Target, the anti-CBASS protein Acb1: MSKFTAALLSEDDCISGHITLCFCDAEKAGKFSTFAGKGVAHIVDVQYWERVDLTVLIVDCKLANERYEYYKSLGYTYDYEFIPHISLGKGDLTKENQHLKGDRIVVGSEYARIY

Starting antibody Fv: VH: QVQLQESGAELVRPGASVKLSCKASGYSFDDFLMNWVKQRPGQGLEWIGNIDPEDLKVNYNQKFKDKATLTVDKSSNTAYIQLSSPTSEDSAVYYCTRDSEVGPYWGQGTTLTVSA VL: DIQLTQSPALMSASPGEKVTMTCSASSSVNHMYWYQQKPRSSPKPWIYLNSTLASGVPARFSGSGSGTSYSLTISSMEAEDAATYYCQQANKDTETFGGGTKLELK

Modelled complex:
């Protein structure tokens, strides 16, 4: 089953990754426009999500919220409640990454694709 | 959107094996664990186990290890629970739930009645 | 195996009252999840990740806690809040539900 996704890419030198804006079956892919601008993501927490064995950065990012609402208004879905985040890696990596709390990073280069 | 369509209510005699189904749509079936949960009338929720559709690994609650068999059919995005040698203690609503990092989506439940 | 003990098993509240129910774990868990269930209905996700409200859940609900001690609070009881509430912990290998707290309208 092909999946449609849209995301904002991290432009930070040290923190690679992205903020997922929508994630759904590709059958729902229709018209959309990506936004070429950039925003600031403020890292507000470092969490271990035990249900999926993943460590994430919880971010406060106005651009991510706006772009999420854009895709939602077009009928694109998100598999769970929208909590803007950047995945760091598998396992509980919270202890070694606590220093990232409070940092800000630039995000942008929005992309959307089917894979 | 995520949808879990469970099979209809079943009435079975003790000992007659039964297989309940849960058809999933609106997401990539292989990417999420499927759980089964039992609720007897007027009682709380009991986790039976889960299955990973990608590698077919199953984790069982020890209480249900000899009672339940969890399987999937990837071609139809359908999960199954088979109950061996049902007794009146197996009369319950059976829910499938697709897990996620923030919590599960729930099916509507299938009522199984084992009538002696 | 982690055991979850919900207290009280049964409680009642009048409209406007503050309601607090608890969920205690036999050992530390990463996050607590809460579900609301009304008669003849499937459980509905209510609170994720200790304190994040599920979509459509009224703002009068809140969740808090850490380690082994968690709570669900309704700041001002409304008639529609009468239901059974379940707590849950889970990871990819196992899940555990609490026994439930039945909340009745007084």

The site centres on two target stretches, Y48 to V52 and D79 to E81, which mix aromatic rings with charged side chains. Binder residues carry the prefix H: (heavy) or L: (light) and are numbered sequentially along each chain; unprefixed residues belong to the target. At the start, H:D99 forms a salt bridge with R51, L:H31 and L:Y33 hydrogen-bond to E50, L:L49 rests against W49, and H:V102 meets Y80.

All structures and outcomes here are computed, not measured, and may be mistaken. Each mutant is built on the reference, the best design so far.

S to A at position H:100, V to T at H:102, G to R at H:103 and S to N at L:55 versus the reference: predicted advantage to the reference. The mutant cannot be placed reliably. Threonine puts a hydroxyl where valine meets Y80, and arginine adds positive charge near R51; either could hurt.

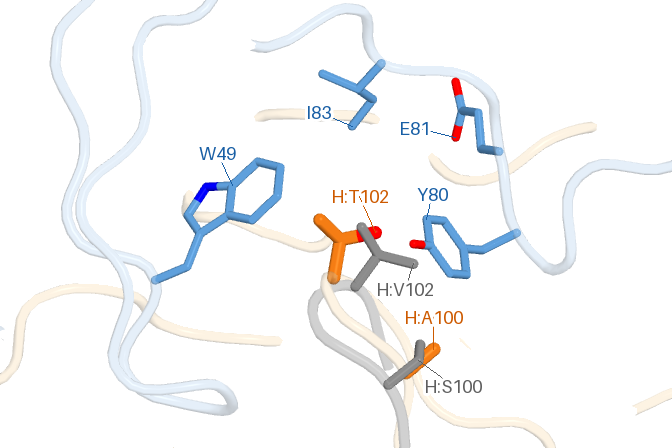
V to T at H:102 and S to A at H:100 near W49 and Y80, with old side chains gray, new ones orange and target residues blue. Each close-up shows one of several predicted models, with close polar atoms joined by dashes; the text goes by what most predictions agree on, which may be fewer bonds.

Against the reference, S to D at position H:100, G to I at H:103, P to I at H:104 and N to S at L:30 likely lose heavily on binding. No dependable pose emerges. The original heavy-chain residues all graze R51, so the replacements may crowd or reshape the loop beside it.

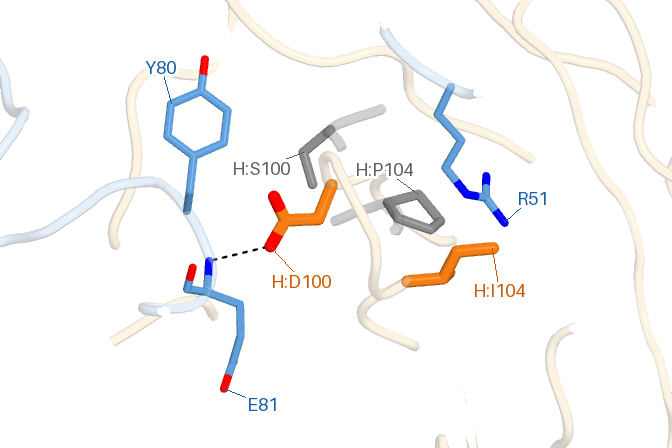
S to D at H:100 and P to I at H:104, with R51, Y80 and E81.

The mutant with P to L at position H:53, S to G at H:100, H to Y at L:31 and T to S at L:94 is predicted to perform far worse than the reference. Its placement is uncertain. Of the replaced residues, only L:H31 makes firm contact, so disturbing its bond to E50 is a plausible cause.

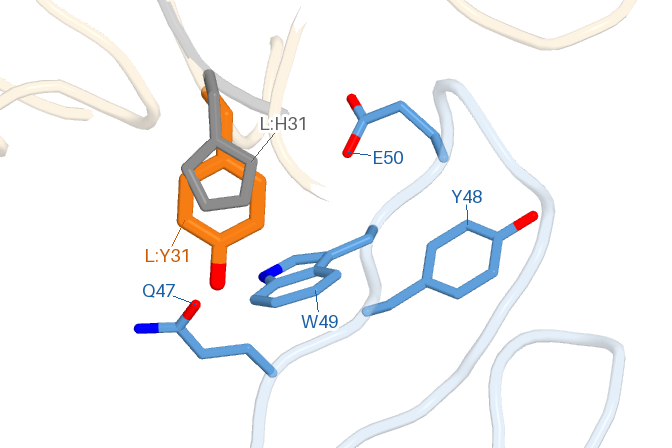
H to Y at L:31, with Q47, Y48, W49 and E50.

D to Y at position L:93 versus the reference: a large predicted advantage to the reference. The aspartate has no stable target contact and the mutant has no trustworthy pose, so contacts do not explain the loss.

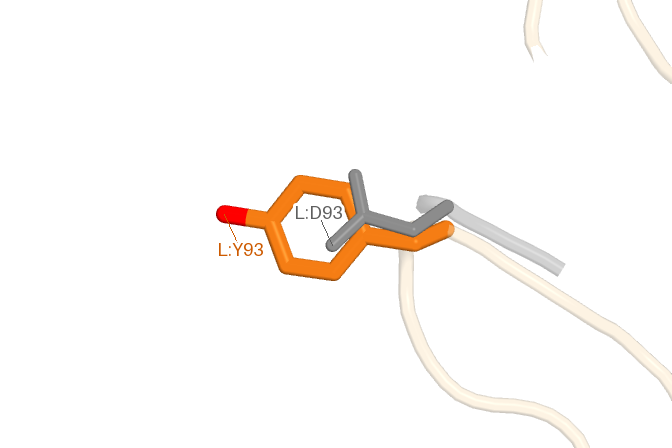
D to Y at L:93, with no target residue close enough to draw.

Against the reference, D to E at position H:99 likely wins on binding. Glutamate keeps the packing and salt bridge with R51, and L:E95 gains its own salt bridge to that arginine. The extra methylene may let R51 settle between the acids. This mutant becomes the reference.

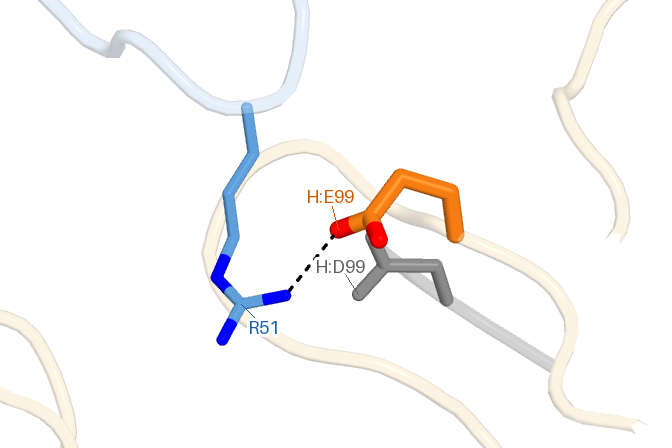
D to E at H:99, with R51.

The mutant with E to Y at position H:99 is expected to perform far worse than the reference. It has no reliable pose, and tyrosine cannot supply the negative charge that pairs with R51, which probably accounts for the loss.

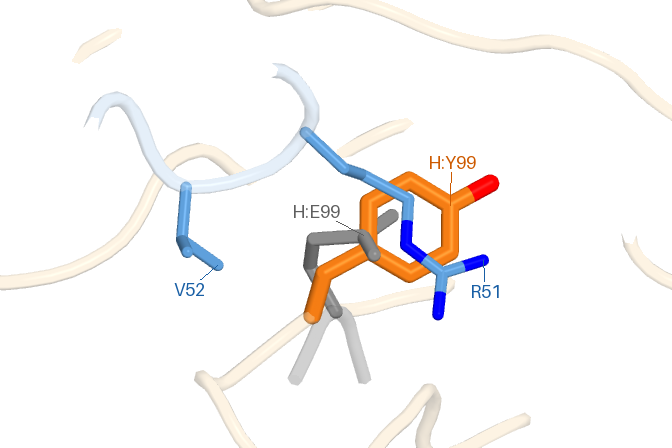
E to Y at H:99, with R51 and V52.

N to L at position L:30 versus the reference: a predicted tie. Leucine keeps the contact with Y48 but gives up E50, while H:S28 picks up packing against K3. The amide seems dispensable, but the reference stays.

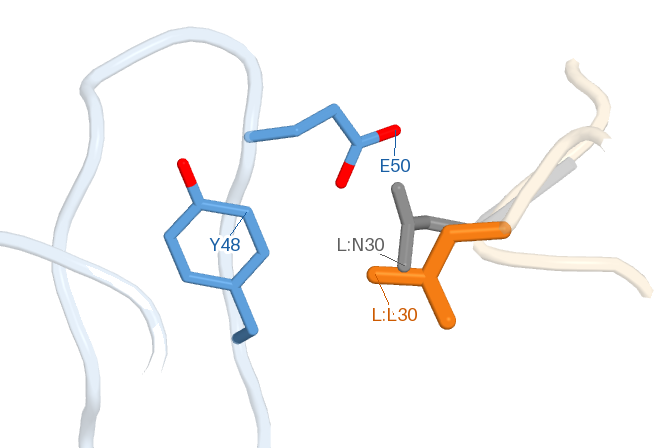
N to L at L:30, with Y48 and E50.

Against the reference, H to N at position L:31 likely loses on binding by a wide margin. Histidine lies against E50 and hydrogen-bonds to it, whereas the mutant's pose is unresolved. Asparagine can also donate hydrogen bonds, so the ring's reach or shape probably matters.

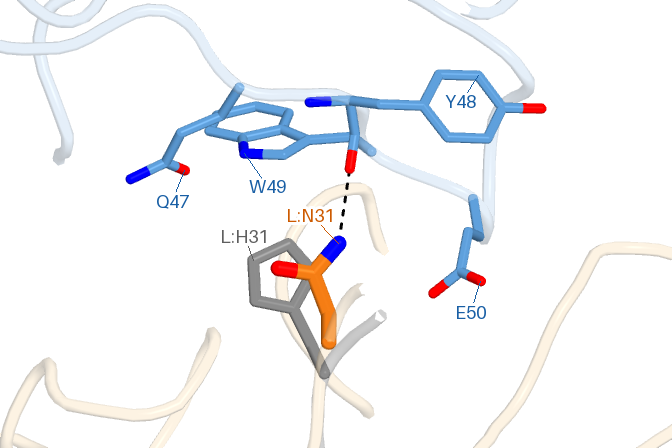
H to N at L:31, with Q47, Y48, W49 and E50.

The mutant with F to L at position H:32, Y to R at L:33, A to V at L:54 and S to D at L:55 is predicted to perform far worse than the reference. It cannot be placed with confidence. Repulsion may contribute: arginine replaces a tyrosine touching E50 and R51, and aspartate replaces a serine whose backbone bonds to E81.

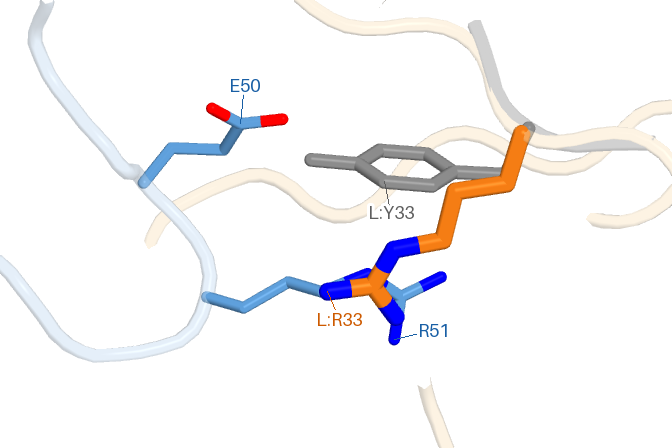
Y to R at L:33, laid onto the earlier design's pose, with E50 and R51.

A to S at position L:90 versus the reference: predicted advantage to the reference. Serine keeps alanine's packing against R51 and adds a hydrogen bond to it, so contacts alone do not explain the loss. Burying the hydroxyl may cost more than the bond returns.

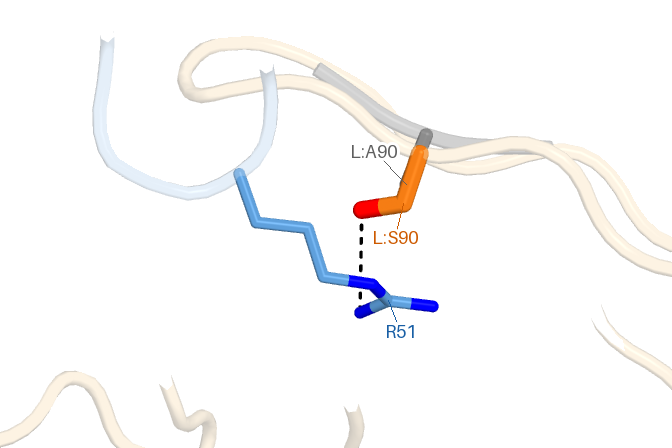
A to S at L:90, with R51.

Against the reference, S to G at position H:100, P to V at H:104, A to Q at L:54 and N to S at L:91 likely lose on binding. In the reference, H:S100 touches Y80 and L:N91 touches E50. Smaller residues could weaken both contacts, but no clear pose confirms this.

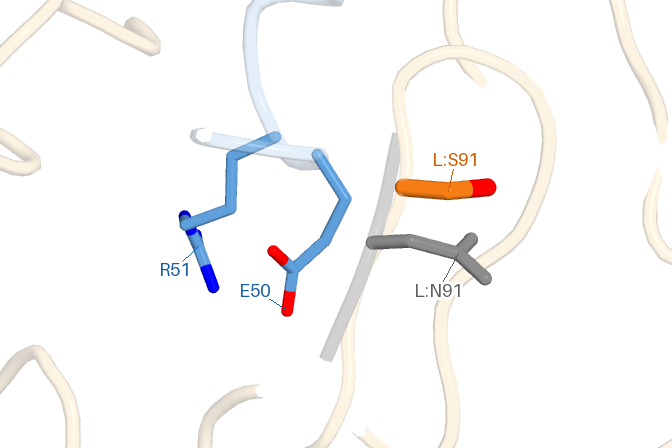
N to S at L:91, with E50 and R51.

The mutant with E to D at position H:99, V to M at H:102, H to I at L:31 and S to N at L:55 is expected to perform far worse than the reference. Its pose is uncertain. It shortens the acid at R51 and removes the histidine at E50, both suspect given the single mutations.

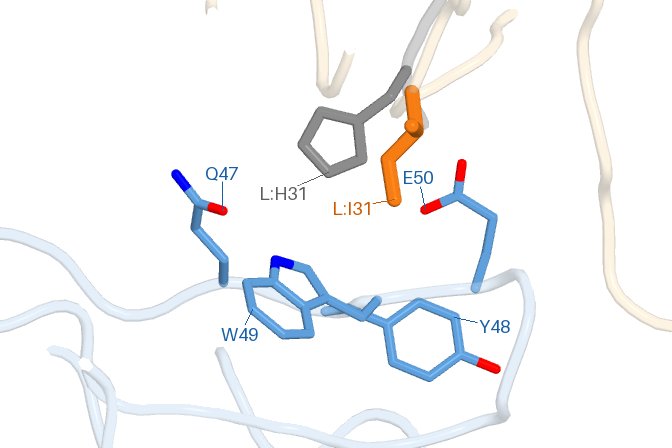
H to I at L:31, laid onto the earlier design's pose, with Q47, Y48, W49 and E50.

L to I at position L:49 versus the reference: a large predicted advantage to the reference. Leucine lies against W49, while its isomer yields no convincing pose. Isoleucine branches closer to the backbone, which suggests that this spot needs a particular shape beyond hydrophobicity.

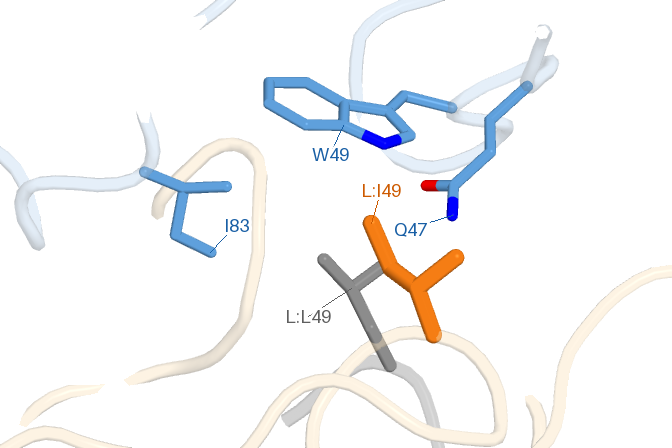
L to I at L:49, with Q47, W49 and I83.

Against the reference, T to N at position L:52 likely wins on binding. Threonine only brushes I83, and asparagine makes no consistent target contact in this mutant, leaving the gain unexplained. The mutation is carried forward.

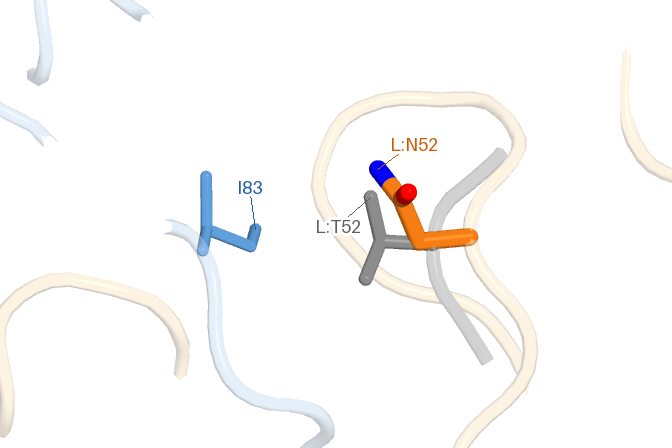
T to N at L:52, with I83.

The mutant with E to D at position H:99, G to I at H:103, H to Y at L:31 and E to Q at L:95 is predicted to perform far worse than the reference. No reliable pose is found. Shortening one acidic partner of R51, neutralising the other and replacing the histidine at E50 probably undermine the hold on this loop.

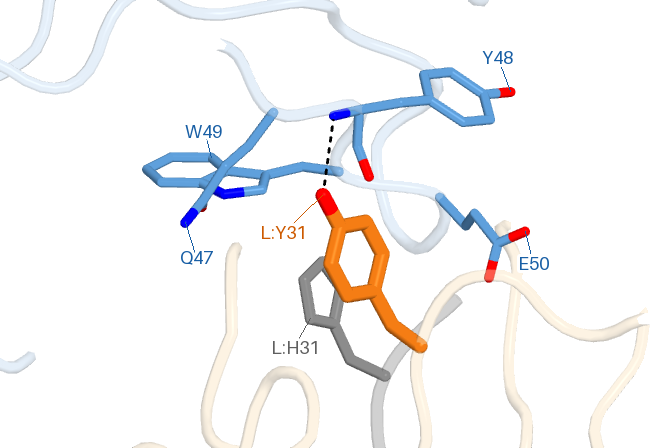
H to Y at L:31, with Q47, Y48, W49 and E50.

F to E at position H:29, L to Y at H:33, V to I at H:102 and L to F at L:53 versus the reference: predicted advantage to the mutant. Where phenylalanine had no lasting contact, H:E29 hydrogen-bonds to T20 and lies against T20 and F23. H:I102 keeps W49 and Y80 with a larger hydrophobic group, L:F53 bonds to E81 through its backbone, and H:Y33 has no stable target partner.

Nearby, H:F32 moves from F23 to V52, H:E101 leaves W49 for the target's L54 and H85, and H:D31 loses its salt bridge to K3. No single mutation can take the credit, and all four enter the reference.

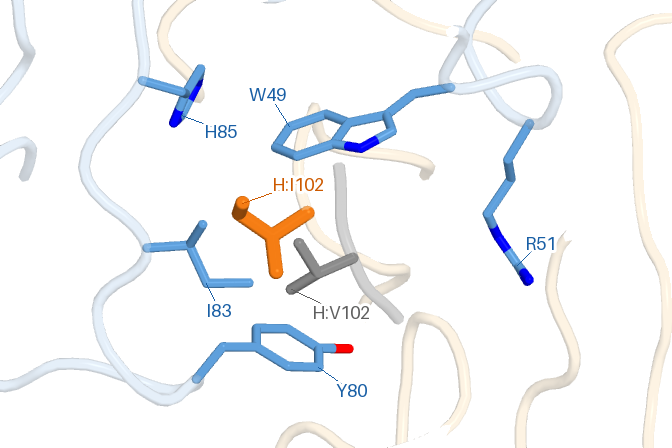
V to I at H:102, with the target's W49, R51, Y80, I83 and H85.

Against the reference, L to G at position H:56 likely ties on binding. Neither residue engages the target steadily, and a hydrogen bond from H:Q1 to T77 disappears without evident cost. The reference is unchanged.

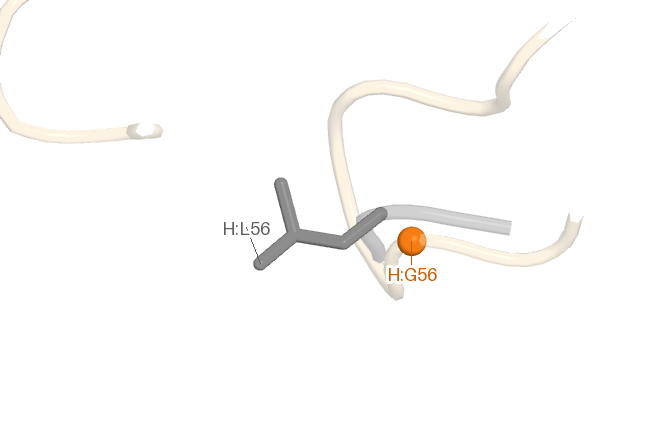
L to G at H:56, with no target residue close enough to draw.

The best design overall: VH: QVQLQESGAELVRPGASVKLSCKASGYSEDDFYMNWVKQRPGQGLEWIGNIDPEDLKVNYNQKFKDKATLTVDKSSNTAYIQLSSPTSEDSAVYYCTRESEIGPYWGQGTTLTVSA VL: DIQLTQSPALMSASPGEKVTMTCSASSSVNHMYWYQQKPRSSPKPWIYLNSNFASGVPARFSGSGSGTSYSLTISSMEAEDAATYYCQQANKDTETFGGGTKLELK

It carries H:E29, H:Y33, H:E99, H:I102, L:N52 and L:F53. It is predicted to bind far better than the start, with moderate confidence in the modelled interface.

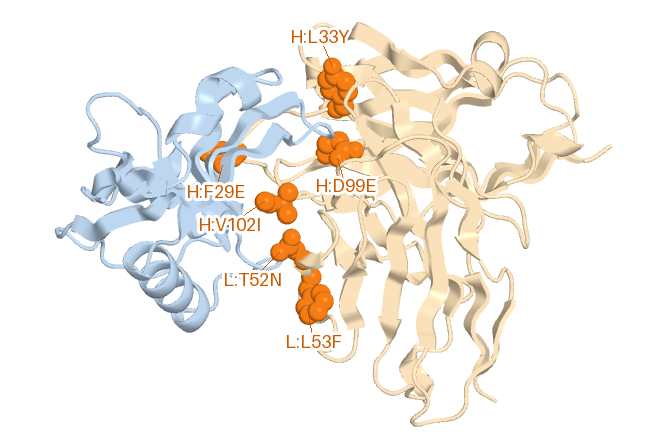
The final complex, with the target pale blue, the binder pale orange and side chains that differ from the start as orange spheres.

The predictions favor a binder built around E50 and R51. At R51 they prefer glutamate at H:99 over aspartate or tyrosine, and alanine at L:90 over serine. At E50 they prefer histidine at L:31, and at W49 leucine at L:49. Valine or isoleucine at H:102 supplies hydrophobic contact with W49 and Y80. Asparagine is favored at L:52, which touches I83 in the final model. H:E29 at T20 and F23, and the L:F53 backbone at E81, are supported only as part of a group.

L:30 and H:56 each tolerate the substitution tried. The predictions argue against removing the charge at H:99, replacing L:H31, putting isoleucine at L:49, or putting tyrosine at L:93 despite its lack of contact. Changes at H:100, H:103 and H:104 appear only in combinations predicted to lose, so keeping serine, glycine and proline there is the cautious choice.